Student: The target is a DUF5666 domain-containing protein from Pseudomonadota: MPLFPIARVAAGFAMSTLLAATAAAHHGWSWADEDQMRLTGVVKQVVVAPPHPYLEVQTQNDGLWRVELGNPSQTRESGFNETSAKAGQSIVATGNRARDHAEKRMKAVQVSVDGKTYDIYPDRIRR

The starting minibinder is: MISDLSERDLRLLRRFIEEMLRHGPDSAAARAAMEAVIEEGESPDVRDFALDWREGEADDLDWARETLRLAREELRRRQ

Tutor: All structures and binding outcomes here are computational predictions, and none has been measured.

Student: Binder D48 touches target W31 and H52 and pairs with K107, while binder E55 grazes target A25. Are D48→S and E55→D likely to make the binder stickier?

Tutor: Yes, likely much stickier, so this becomes the incumbent. The binder shifts, with S48 hydrogen-bonding to target E68 and R105, and D55 to target S30. Shorter side chains may fit this polar patch better, though neither substitution is tested alone.

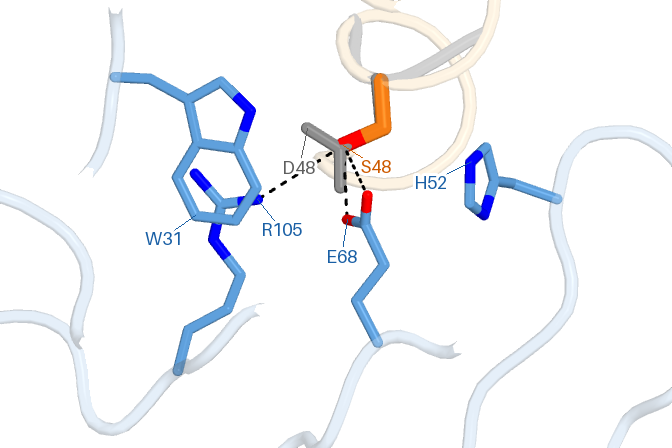
D48→S near target W31, H52, E68 and R105, with the old binder overlaid on the new pose (old side chain gray, new orange, target blue). Each close-up shows one of several predicted models, with close polar atoms joined by dashes; only those that persist from model to model count as bonds in the text.

Student: Binder L5 rests on target P51, and binder E35 has no stable contact. Would L5→W with E35→S mature affinity?

Tutor: No, predicted affinity erodes sharply. W5 still meets P51, but the binder moves and its I2 leaves target P50. The bulky ring may be responsible.

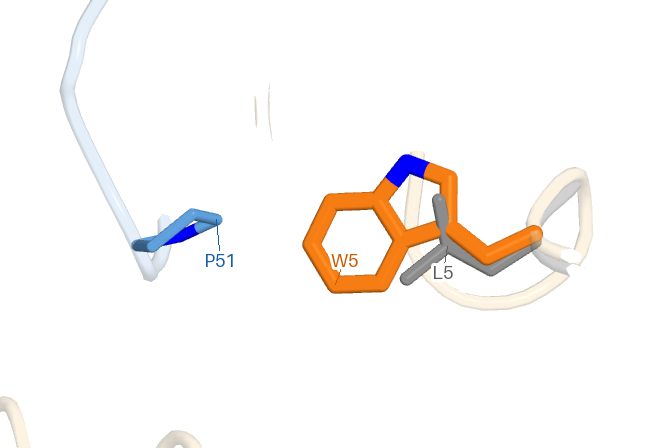
L5→W beside target P51, with the old binder overlaid on the new pose.

Student: Binder L51 touches target W31, while binder W63 and T67 lie against the target's P50–P51 loop. Do L51→V, W63→F and T67→V compromise binding?

Tutor: Yes, severely, by prediction. V51 keeps its contact, but F63 lacks tryptophan's hydrogen bond to the P51 backbone, and V67 only brushes P50. The hold on that loop probably loosens.

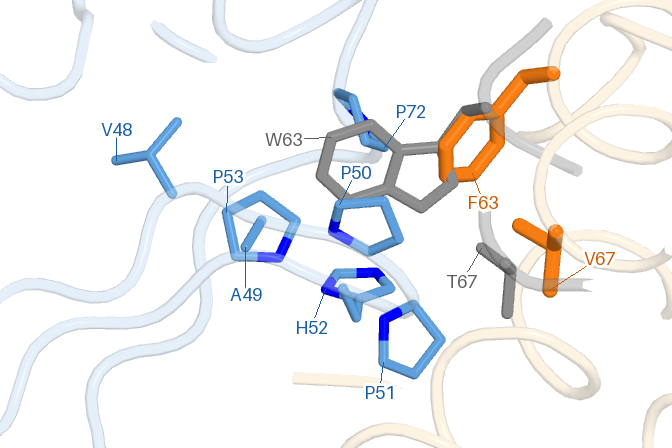
W63→F and T67→V near target P50, P51 and P72.

Student: Binder D52 hydrogen-bonds to target H52 and pairs with K107, and binder L70 touches target P50. What happens to binding with D52→N and L70→I?

Tutor: It is expected to fall steeply. I70 keeps P50, while N52 switches to target W31 and E68, possibly unsettling the polar network.

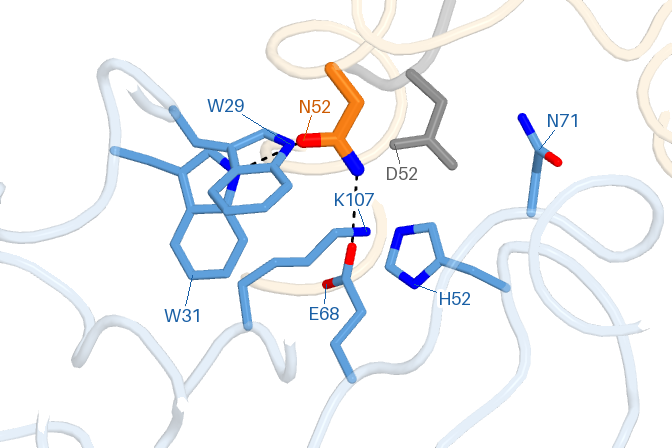
D52→N among target W31, H52, E68 and K107.

Student: Are R31→V, D52→A and E57→T worth it? Binder R31 has no lasting contact, D52 is as before, and E57 meets target W29, N71, Y121 and R124.

Tutor: Probably not, as predicted binding drops greatly. No reliable pose emerges, so blaming the two missing carboxylates is only a guess.

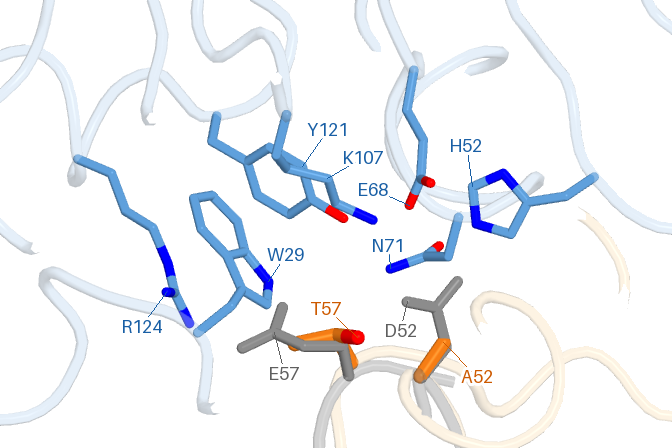
E57→T and D52→A overlaid on the earlier pose, near target H52, K107 and R124.

Student: Binder D45 touches target P51 and Y54 and forms a salt bridge with R66. Binder A58 grazes target N71. Is a candidate with D45→A and A58→T stickier?

Tutor: No, predicted binding is about unchanged, so the incumbent stays. A45 retains P51 and Y54, suggesting the salt bridge is dispensable.

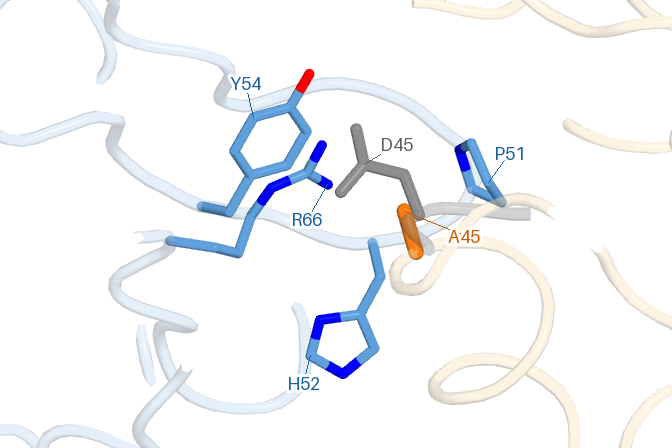
D45→A beside target P51, Y54 and R66.

Student: Binder M1 skims target V47, P50 and P51, and binder D26 has no regular partner. Would M1→F with D26→H count as affinity-maturing?

Tutor: No, modelled affinity erodes. F1 settles against target V47 and A49, so the contacts don't explain the loss.

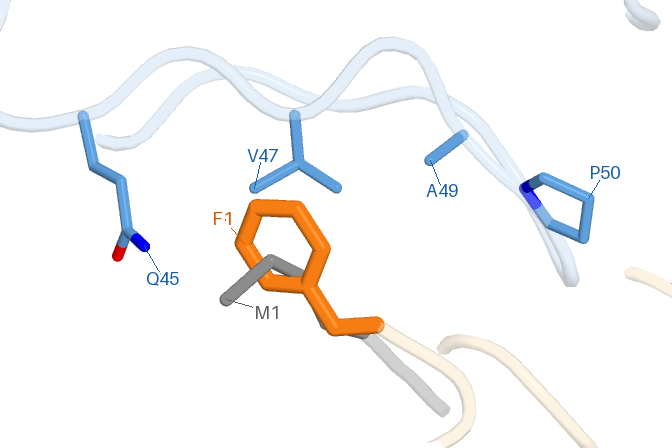
M1→F near target V47 and A49.

Student: Binder S27 lacks a stable contact, whereas D52 engages target H52, N71 and K107. Do S27→P and D52→L compromise binding?

Tutor: No, the prediction roughly matches the incumbent, which stays. In a shifted pose, L52 lies against H52 and N71. Packing, plus relief from repulsion by target E68, may offset the lost salt bridge.

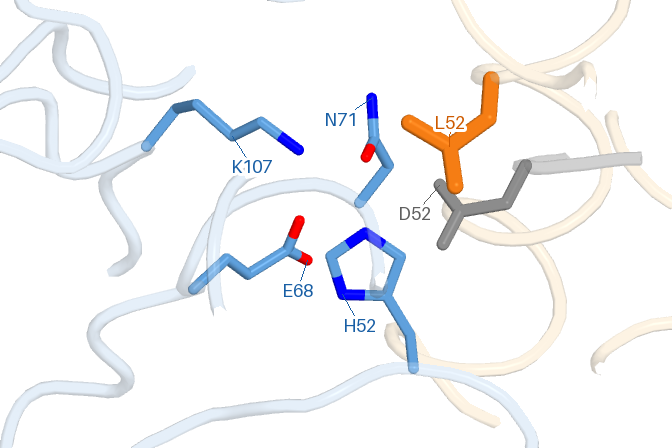
D52→L among target H52, E68, N71 and K107.

Student: Binder D45 pairs with target R66, and binder W63 covers target A49, P50, P51, P53 and P72. What happens with D45→S and W63→Y?

Tutor: Predicted binding goes up, and both are carried forward. S45 hydrogen-bonds to R66. Y63 covers P50, P51 and P72 and hydrogen-bonds to the A49 and P51 backbones. An aromatic ring bearing a donor plausibly suits prolines flanked by exposed carbonyls, though S45 may contribute.

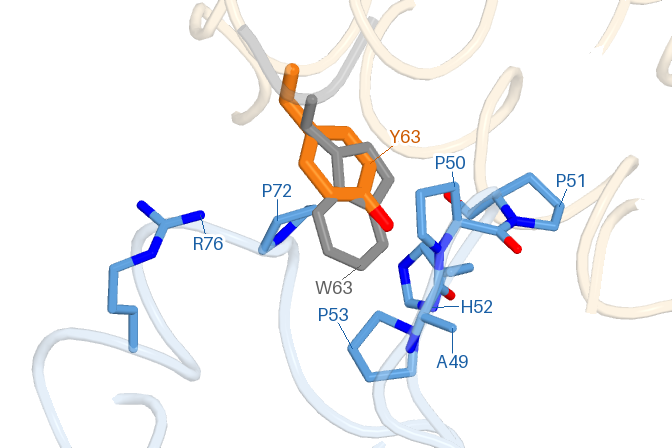
W63→Y beside target A49, P50, P51 and P72.

Student: Binder D55 touches target W29 and hydrogen-bonds to S30, and binder T67 sits on target P50 and P51. Are D55→W and T67→M worthwhile?

Tutor: Probably not. A large loss is predicted, with no dependable pose. Both larger side chains may crowd their sites.

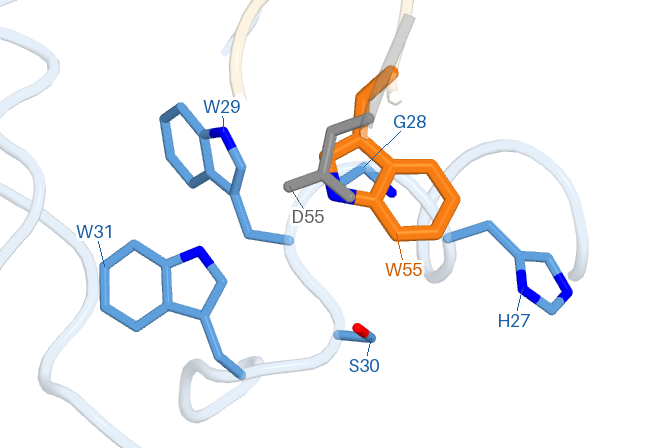
D55→W near target W29, S30 and W31.

Student: Binder F49 touches target P51, and binder R54 hydrogen-bonds to target S30. Would F49→Y and R54→L make it stickier?

Tutor: No, it is predicted to be less sticky. Y49 adds target H52 and P72, but L54 loses S30, and binder S48 loses its bond to target R105. Those polar losses may outweigh the extra packing.

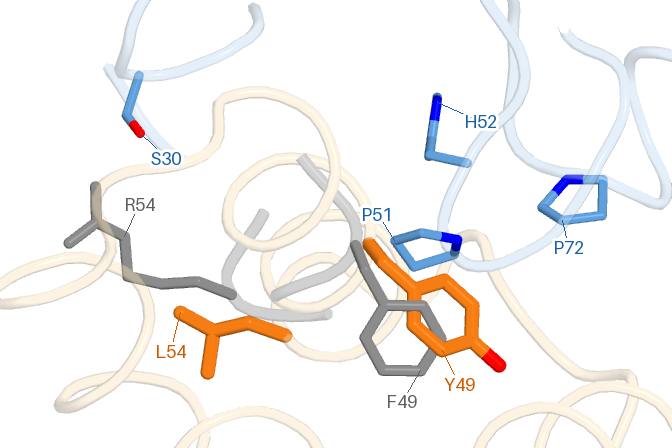
F49→Y and R54→L with target S30, P51, H52 and P72.

Student: Binder I2 touches target P50, binder D52 bonds to target H52 and K107, and binder Y63 covers the prolines. Would I2→D, D52→I and Y63→K mature affinity?

Tutor: No, computed affinity erodes badly, and the pose is uncertain. Charged side chains are probably poor partners for the nonpolar proline rings.

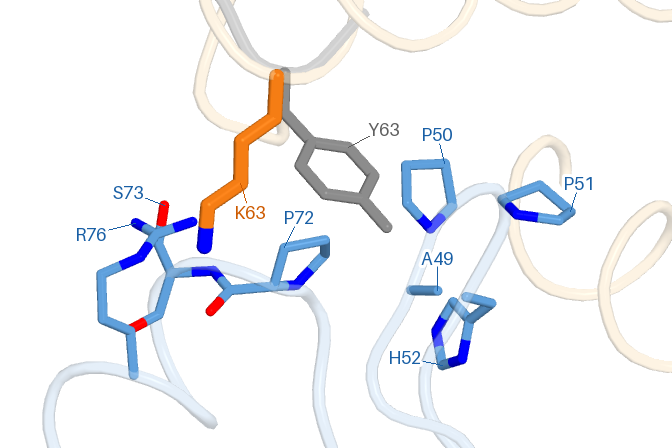
Y63→K overlaid on the earlier pose, near target A49, P50, P51 and P72.

Student: Binder M1 now touches target V47, and binder T67 still meets the proline loop. Do M1→F and T67→L compromise binding?

Tutor: Yes, heavily, in the prediction, leaving no trustworthy pose to interpret. Both positions also changed in earlier losing candidates, so either could matter.

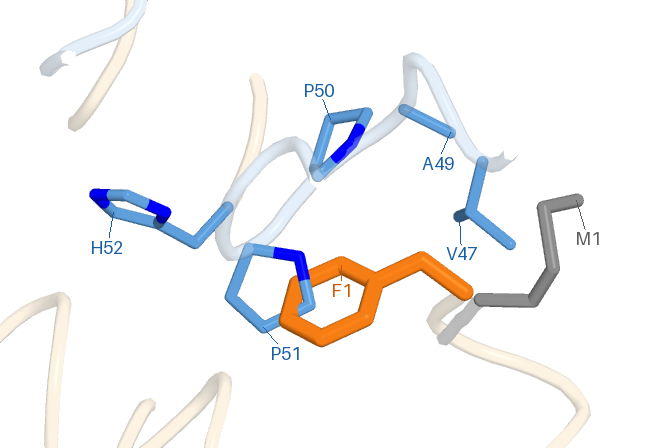
M1→F overlaid on the earlier pose, near target V47, A49 and P50.

Student: Binder L13 touches target P51, binder S48 meets target H52 and R105, and binder E57 bonds to target W29, N71, K107 and Y121. What happens with L13→M, S48→W and E57→H?

Tutor: Binding is expected to go far down. M13 keeps P51 and W48 reaches more of the target, but H57 touches only target W29 and R124. Added bulk seemingly cannot replace the polar network.

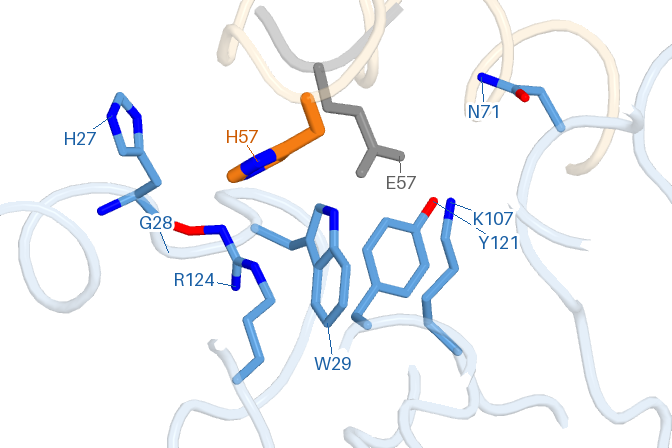
E57→H among target W29, K107, Y121 and R124.

Student: Binder Y63 and L70 both lean on target P50, with Y63 also bonding to the loop's backbone. Are Y63→K and L70→R worth trying?

Tutor: Probably not, since predicted binding plunges and no convincing pose forms. Again, flexible charged chains seem ill-suited to the prolines.

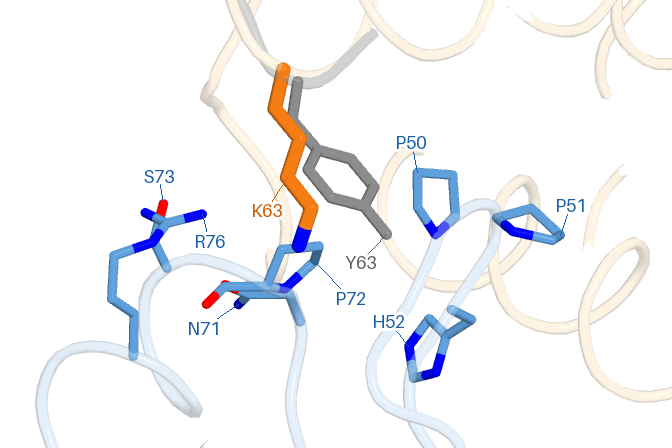
Y63→K overlaid on the earlier pose, beside target P50, P51 and P72.

Student: Binder S3 and E7 make no persistent contact, and L51 rests on target W31. Are S3→P, E7→T and L51→Q likely to make it stickier?

Tutor: Yes, it is predicted to be stickier, and all three are kept. Q51 still lies against W31 and adds a hydrogen bond to target R105. Combining packing with a polar tip may explain the gain, though the other substitutions could help.

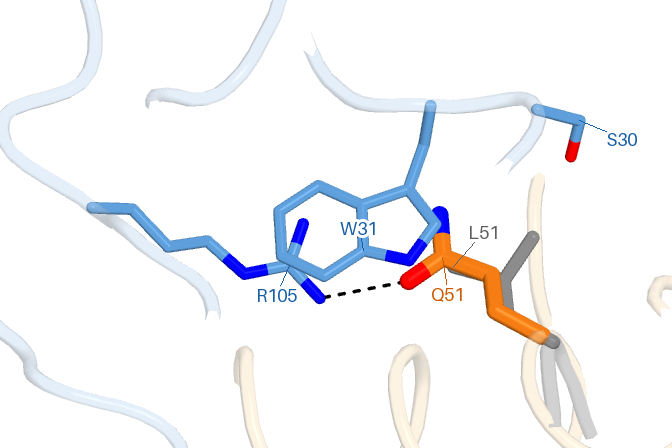
L51→Q beside target S30, W31 and R105.

Student: Which candidate is best overall?

Tutor: This one, with S3→P, E7→T, D45→S, D48→S, L51→Q, E55→D and W63→Y. It is predicted to bind far better than the start: MIPDLSTRDLRLLRRFIEEMLRHGPDSAAARAAMEAVIEEGESPSVRSFAQDWRDGEADDLDYARETLRLAREELRRRQ

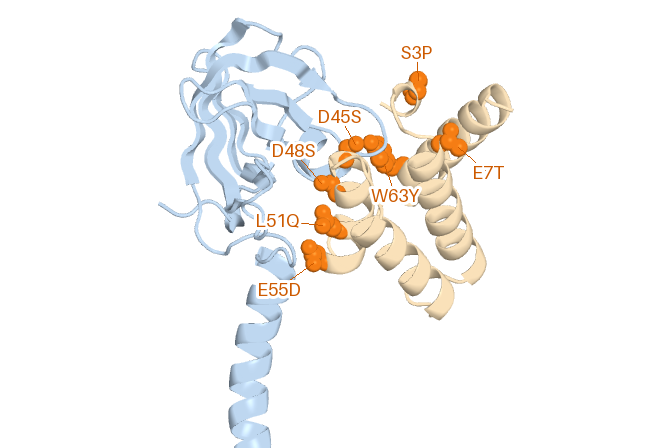
The final complex, with the target pale blue, the binder pale orange and side chains that differ from the start as orange spheres.

Student: So what does this target want from a binder?

Tutor: Substitutions always come in groups here, so each preference is an inference. Around target P50, P51 and P72, the predictions favor an aromatic hydrogen-bond donor at binder position 63, supported by I2, L5, L13, F49, T67 and L70.

On the polar side, they favor small residues at binder positions 45 and 48, with S48 bonding to target E68 and R105, and a glutamine at 51 spanning target W31 and R105. Binder R54 and D55 hold target S30, while binder E57 links target W29, K107 and Y121. Binder D52 suits target H52 and K107, although leucine appears tolerable.

The predictions disfavor charges against the prolines, replacing binder T67, and tryptophan at binder positions 5, 48 or 55. They tend to reward well-placed hydrogen bonds over extra bulk.